# Substitutions in a minibinder against a Methylobacterium sodium:calcium antiporter

The target is a Methylobacterium sodium:calcium antiporter, or possibly one domain of it. Its site spans strands, helices and loops, mixing aromatic side chains with charged ones.

Target sequence: MLKYALPFLACLMVVAATSAELQQPPTTAERAARIEALVSKAAALVEARGRAVFSEFRKRDSEWRFGEFYLFSVDFDGKILLNVEFPLREGTIRLKEKDADGNRYVEEFIEVARTSGSGWVDYMFPKPGQRYPSVKWSYIKSTTVDGTPALIGAGFYPD

The starting minibinder, 74 residues long: MDIKDLTDEELVEYMRKKRKEKRVTKKALEEYVEILRRSNETGEILDDKSPLDNPENLTDDEDAYDYSSSDLLR

Predicted complex (target, then binder):
Amino acid sequence: MLKYALPFLACLMVVAATSAELQQPPTTAERAARIEALVSKAAALVEARGRAVFSEFRKRDSEWRFGEFYLFSVDFDGKILLNVEFPLREGTIRLKEKDADGNRYVEEFIEVARTSGSGWVDYMFPKPGQRYPSVKWSYIKSTTVDGTPALIGAGFYPD
Amino acid sequence: MDIKDLTDEELVEYMRKKRKEKRVTKKALEEYVEILRRSNETGEILDDKSPLDNPENLTDDEDAYDYSSSDLLR
């Protein structure tokens, strides 16, 4: 009778061991491809449904918001239309904002969206909940938000 | 450049080279971080002139912030 309880505790230990130590972190290429796919999907949804889809992008623990991943959107005047992890930036114009290296990274987002339609931009920005900026790489894609030209993006923090 | 064609090692080296283009004092970085924190928490617009753009805040000495490590503070 009591010996059957010991196998049950051993099963719990095995589950813990298999979840943590055997996983490999994603490569840069794998992270980039996933972000490109998610941003492209988000751009198409925004094109089709406008700002109404933003509520879906805010949902915690969804395909749109997990770990350090979150979506943002900016119009071509530099107005923040969406920033899931820094929502108090929404509605403000950040065209001239400089990152920790002095680069006007919002202007670069817009330039990429206008000239290439999509592309990667590196800049300095805090991780969610972090005080200091970290290096961030974001994929930017041109879209339209309720008829207004814009971009949508997301990225990762290599460090 | 297409980032998805980079190895992890190539990405790190690219970022290291890019960070060496500018070195800023620790004091100037602390001022910027406080401005950024306030801006992110209240929506207050950052000045269009960063303390990190002031030439007096650039330096080669040991007080410079070094982005080549993942350590953000000492």
């Amino acid at each position: 009778m009591l010996k059957y309880a010991l196998p049950f505790l051993a099963c719990l230990m095995v589950v813990a061991a298999t979840s943590a130590e055997l996983q490999q972190p994603p490569t840069t290429a794998e992270r980039a491809a996933r972000i490109e796919a998610l941003v492209s999907k988000a751009a198409a949804l925004v094109e089709a449904r406008g700002r109404a889809v933003f509520s879906e992008f805010r949902k915690r623990d969804s395909e749109w918001r997990f770990g350090e991943f979150y979506l943002f959107s900016v119009d071509f005047d530099g107005k923040i239309l969406l920033n899931v992890e820094f929502p108090l930036r929404e509605g403000t114009i950040r065209l001239k904002e400089k990152d920790a290296d002095g680069n006007r990274y919002v202007e670069e987002f817009i330039e990429v969206a206008r000239t290439s339609g999509s592309g990667w931009v590196d800049y300095m920005f805090p991780k969610p909940g972090q005080r200091y900026p970290s290096v961030k790489w974001s994929y930017i894609k041109s879209t339209t938000v309720d008829g207004t030209p814009a971009l949508i993006g997301a990225g990762f923090y290599p460090d | 450049m297409d980032i998805k064609d980079l190895t992890d090692e190539e990405l790190v080296e690219y970022m290291r080279k890019k960070r060496k283009e500018k070195r800023v004092t620790k004091k100037a970085l602390e001022e910027y971080v406080e401005i950024l924190r306030r801006s992110n928490e209240t929506g207050e617009i950052l000045d269009d002139k960063s303390p990190l753009d002031n030439p007096e805040n650039l330096t080669d000495d040991e007080d410079a912030y070094d982005y080549s490590s993942s350590d953000l503070l000492r």

All structures and binding outcomes here are computed predictions, not measurements. Each substitution is made in the binder and judged against the current lead, the best design so far.

1. What does Tyr14 to Arg do to predicted affinity? It lowers it sharply. Tyr14, in the binder's first helix, rests against target Trp137, whereas the arginine variant cannot be placed reliably on the target. A flexible, charged side chain is probably a poor replacement for a ring beside tryptophan. The starting design remains the current lead.

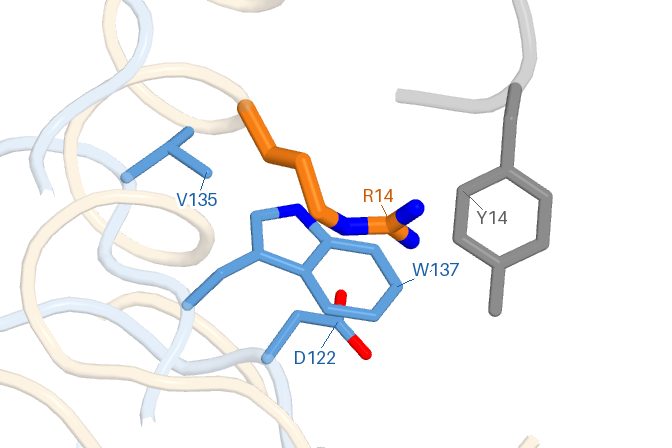
Tyr14 (gray) to Arg (orange), with the variant laid onto the earlier pose beside target Asp122, Val135 and Trp137 (blue). Each close-up shows one of several predicted models, with close polar atoms joined by dashes; the text counts only contacts that most of the models share.

2. Suppose someone changes Tyr67 to Phe. Is that an upgrade for binding? Yes, a predicted upgrade, and it becomes the current lead. This loop residue keeps its contact with target Met124 and adds target Ala100, while binder Tyr32 and Leu36 reach target Pro133. Dropping the hydroxyl may suit the ring's nonpolar neighbors.

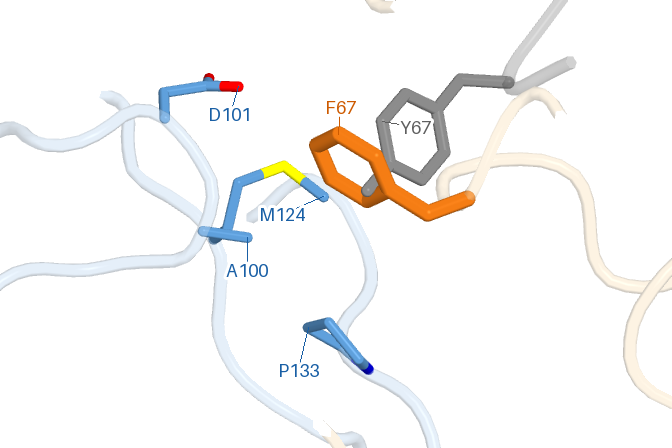
Tyr67 to Phe, with the old binder laid onto the new pose near target Ala100, Met124 and Pro133.

3. How does Val33 to Tyr look for binding? Poor; modelled binding deteriorates greatly. Valine, in the second helix, lies against target Arg131 and Tyr132. Tyrosine keeps the latter but trades the arginine for target Ala100 and Pro133. Its bulk may disturb how the helix sits, despite the new contacts.

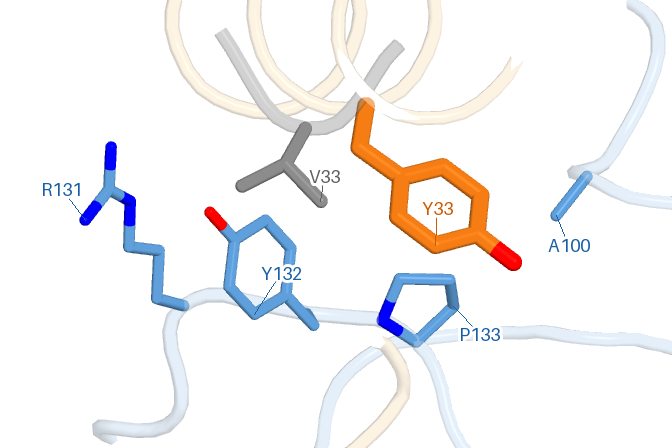
Val33 to Tyr, with target Ala100, Arg131, Tyr132 and Pro133.

4. Does the Lys20 to Pro variant gain or lose affinity? It gains predicted affinity and becomes the current lead. Neither residue at this loop position touches the target consistently, but binder Asp8 gains a salt bridge to target Arg31, and binder Asp8 and Val12 meet target Pro158. Proline may act indirectly, stiffening the loop and repositioning the first helix.

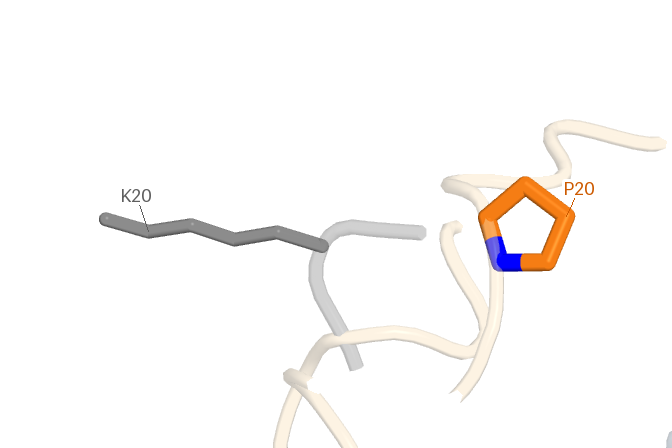
Lys20 to Pro, with the old binder laid onto the new pose and no target residue close enough to draw.

5. What does Glu30 to Ile do to affinity? It leaves the prediction about unchanged, so the lead stays. Glutamate, in the second helix, forms a salt bridge with target Arg131 and a hydrogen bond with target Tyr132; isoleucine makes no lasting contact. Binder Glu34 takes over the salt bridge, which may offset the loss.

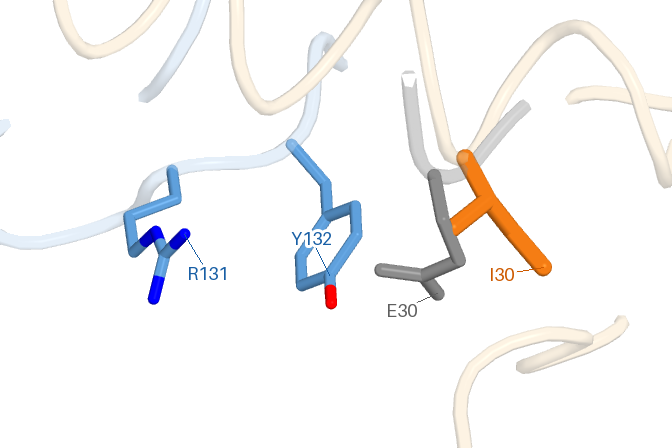
Glu30 to Ile, with target Arg131 and Tyr132.

6. Would Arg19 to Trp be an upgrade? No, a large predicted downgrade. This loop arginine lies against target Asp101 and pairs with its charge. With tryptophan, no dependable binding arrangement emerges. Losing the charge and adding a bulky ring could both contribute.

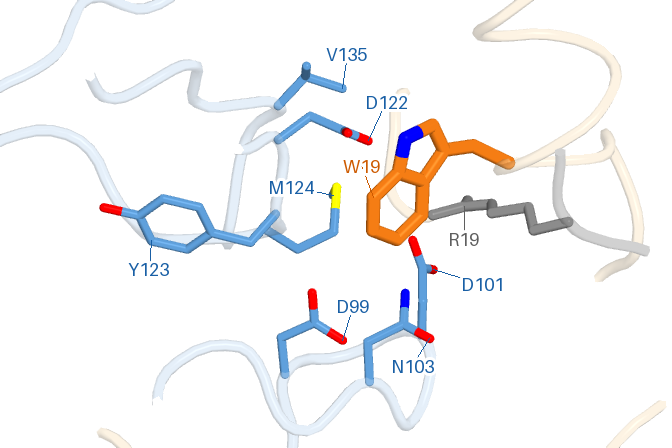
Arg19 to Trp, with the variant laid onto the earlier pose near target Asp101, Asn103 and Asp122.

7. How does Asp48 to Tyr look for binding? Unremarkable, with computed binding about the same, and it is not kept. The loop aspartate only grazes target Lys96 and Lys98, while tyrosine settles against target Lys96 and Glu97. Losses elsewhere, including binder Leu52's contact with target Ala100, may cancel any benefit.

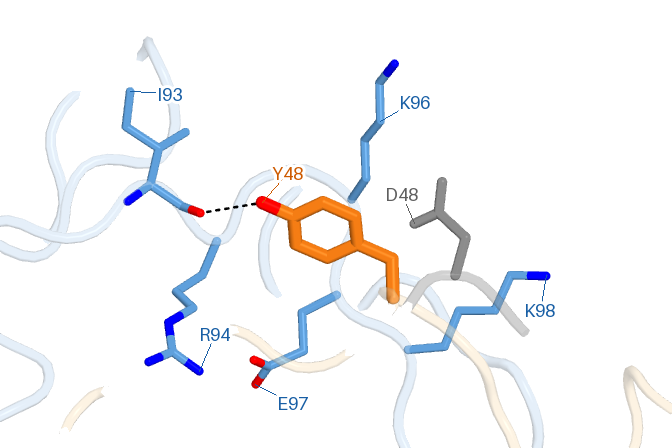
Asp48 to Tyr, with target Lys96, Glu97 and Lys98.

8. Does the Thr7 to Val variant gain or lose affinity? It loses predicted affinity. Threonine, just before the first helix, merely brushes target Thr28, and valine has no stable contact, so direct contacts explain little. Binder Asp8, Leu11 and Val12 all leave target Pro158, suggesting that the hydroxyl helps set the start of the helix.

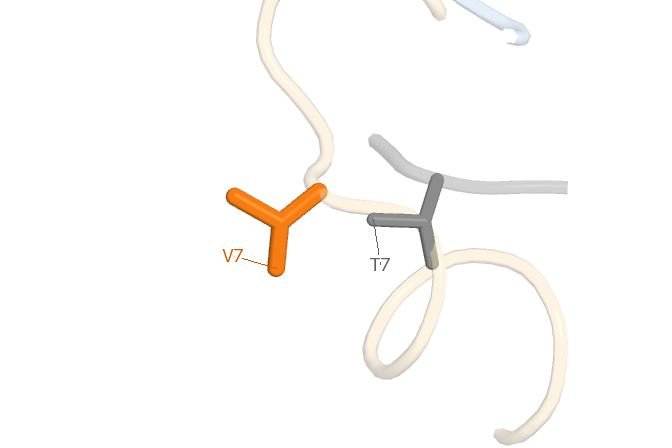
Thr7 to Val, with the old binder laid onto the new pose and no target residue near enough to show.

9. What do Glu30 to Asp and Leu46 to Pro together do to affinity? They raise it in the prediction, and both enter the current lead. The shorter Asp30 gives up the bonds to target Arg131 and Tyr132, only skimming the latter. In the loop, Leu46's contact with target Glu97 gives way to proline's faint touch on target Arg94. Binder Ser39 gains a backbone hydrogen bond to that arginine, but the contacts do not clearly explain the gain, and neither substitution can be credited alone.

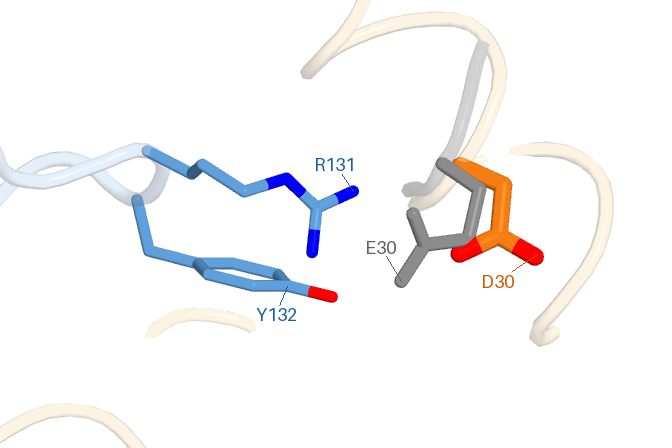
Glu30 to Asp, with target Arg131 and Tyr132.

10. Suppose someone changes Met15 to Thr. Is that an upgrade? No, more of a wash for predicted binding, so methionine stays. From the first helix, it contacts target Asp122, Met124 and Val135. Threonine loses target Met124 but hydrogen-bonds to target Asp122 and Trp137, apparently an even trade of packing for polar bonds.

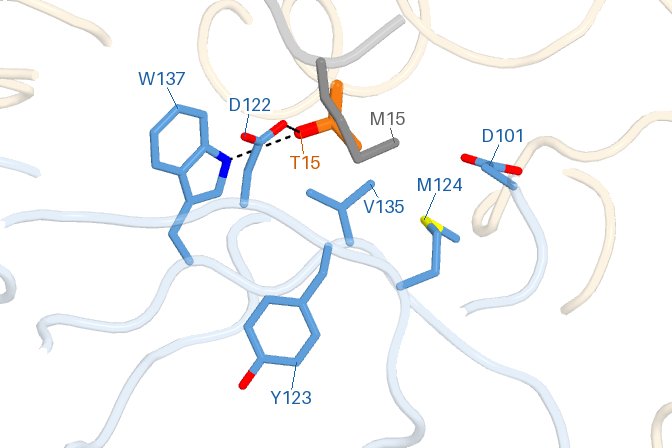
Met15 to Thr, with target Asp122, Met124, Val135 and Trp137.

11. How does Asp8 to Ile look for binding? Very poor; expected binding falls steeply. Both residues touch target Pro158 from the first helix, but only aspartate can form the salt bridge with target Arg31. The position seems to need more than nonpolar contact.

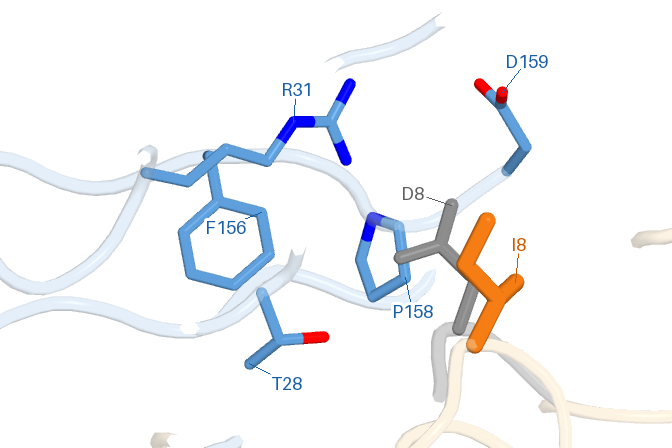
Asp8 to Ile, with target Thr28, Arg31 and Pro158.

12. Does the Leu11 to Met variant gain or lose affinity? It loses modelled affinity. Leucine, in the first helix, nestles among target Trp137, Phe156 and Pro158, and its backbone hydrogen-bonds to the tryptophan. Methionine retains only the packing against the tryptophan, suggesting that shape matters here as well as hydrophobicity.

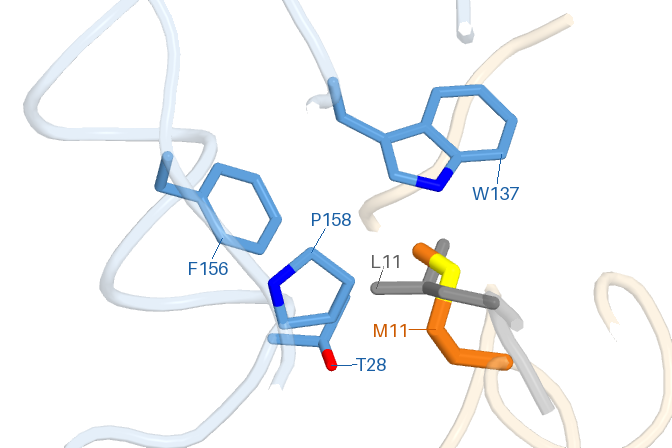
Leu11 to Met, with target Trp137, Phe156 and Pro158.

13. What does Gly43 to Phe do to predicted affinity? It lowers it greatly. The loop glycine's backbone hydrogen-bonds to target Arg94. Phenylalanine instead leans on target Gly91 and Thr92, and the binder shifts position. This loop probably needs glycine's small size or backbone freedom.

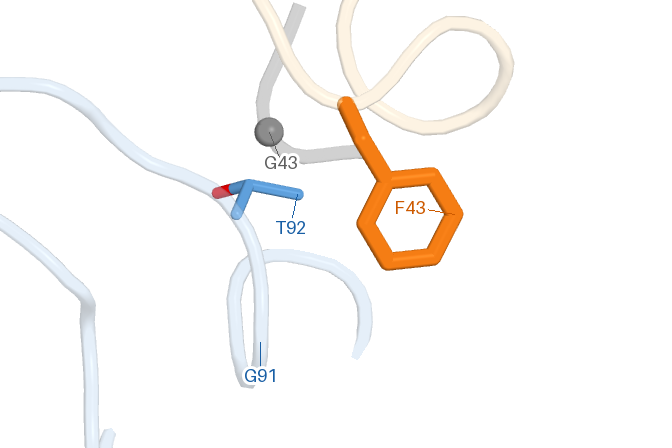
Gly43 to Phe, with the old binder laid onto the new pose beside target Gly91 and Thr92.

14. Would Ser39 to Tyr with Leu52 to Phe be an upgrade? No, a severe downgrade in computed binding. Serine, in the second helix, hydrogen-bonds to target Arg89 and Arg94; tyrosine lies against them and bonds to target Thr92 instead. At loop position 52, phenylalanine keeps target Ala100 and adds target Asp99. The lost arginine bonds are a plausible cause, but the pair cannot be separated.

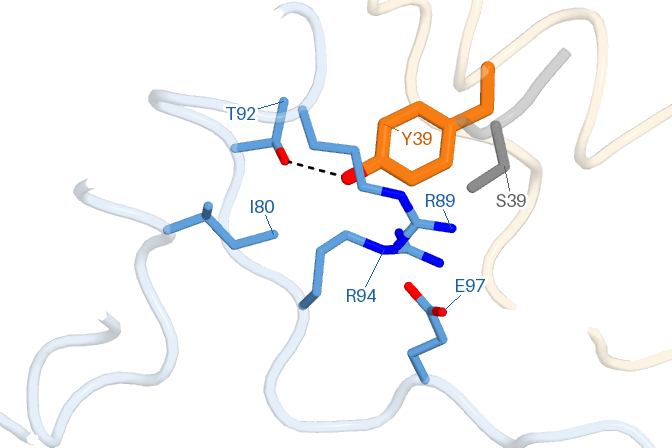
Ser39 to Tyr, with target Arg89, Thr92 and Arg94.

15. How does Asp48 to Met look for binding? Poor; predicted binding weakens. Aspartate now has no persistent target contact, whereas methionine reaches target Glu97. Elsewhere, binder Arg16 and Arg19 lose salt bridges to target Asp101 and Asp122, respectively. Since an earlier lead tolerates tyrosine here, losing the charge is unlikely to be the whole explanation.

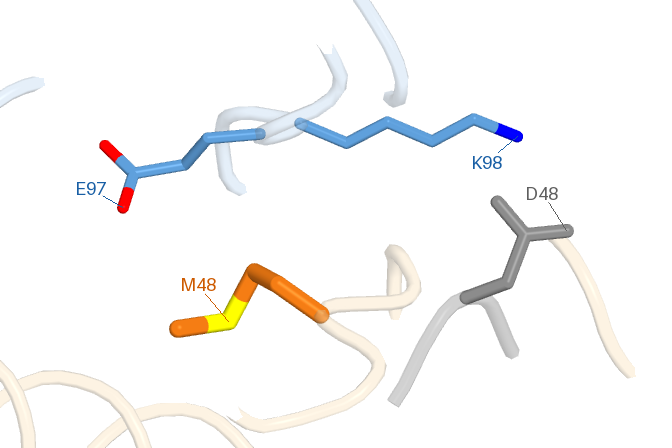
Asp48 to Met, with the old binder laid onto the new pose near target Glu97 and Lys98.

16. Does the variant with Ile3 to Pro and Pro46 to Leu gain or lose affinity? Neither; predicted affinity is about unchanged, and the lead stays. Like isoleucine, proline in the opening loop contacts target Trp120, Trp137 and Phe156, though it loses target Ala32. The restored leucine regains target Glu97. Both substitutions may be neutral, or their effects may cancel.

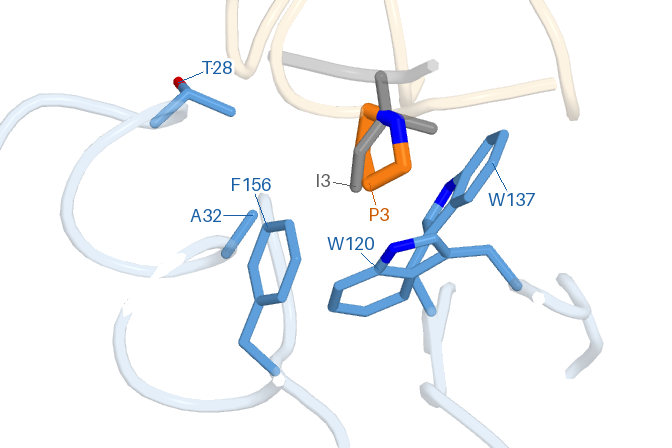
Ile3 to Pro, with target Ala32, Trp120, Trp137 and Phe156.

17. What does Leu11 to Val do to expected affinity? It lowers it sharply. Valine touches only target Thr28, losing leucine's hold on target Trp137, Phe156 and Pro158, and binder Asp8 loses its salt bridge. Together with the methionine result, this suggests that the position needs both leucine's reach and its branched shape.

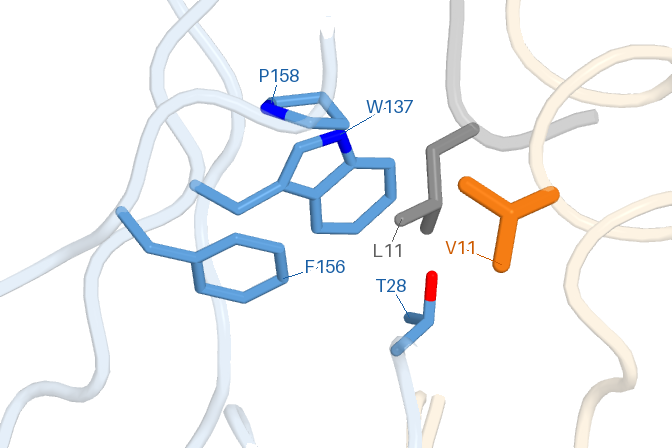
Leu11 to Val, with target Thr28, Trp137, Phe156 and Pro158.

The best design carries Tyr67 to Phe, Lys20 to Pro, Glu30 to Asp and Leu46 to Pro. It is predicted to bind far better than the start, with a confidently modelled interface.

Final sequence: MDIKDLTDEELVEYMRKKRPEKRVTKKALDEYVEILRRSNETGEIPDDKSPLDNPENLTDDEDAYDFSSSDLLR

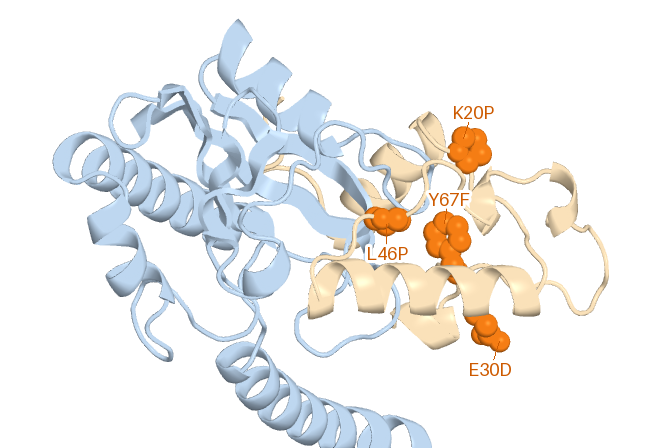
The final complex, with the target pale blue, the binder pale orange and side chains that differ from the start as orange spheres.

The predictions favor a binder that covers the target's strands with well-fitted hydrophobic side chains: leucine at 11 and an aromatic ring at 14 against target Trp137, a nonpolar residue at 3, and phenylalanine at 67 against target Met124. Around these, they favor complementary charges, with binder Asp8 facing target Arg31 and binder Arg19 facing target Glu108 and Asp122. Along the target's loops, they favor small binder residues: Val33 beside target Tyr132, and Gly43 and probably Ser39 hydrogen-bonding to target Arg94. Binder Thr7 and Pro20 appear to help indirectly, while positions 15 and 30 allow some variety. The predictions argue against adding bulky rings at the small positions, reshaping Leu11, or removing the charges at 8 and 19.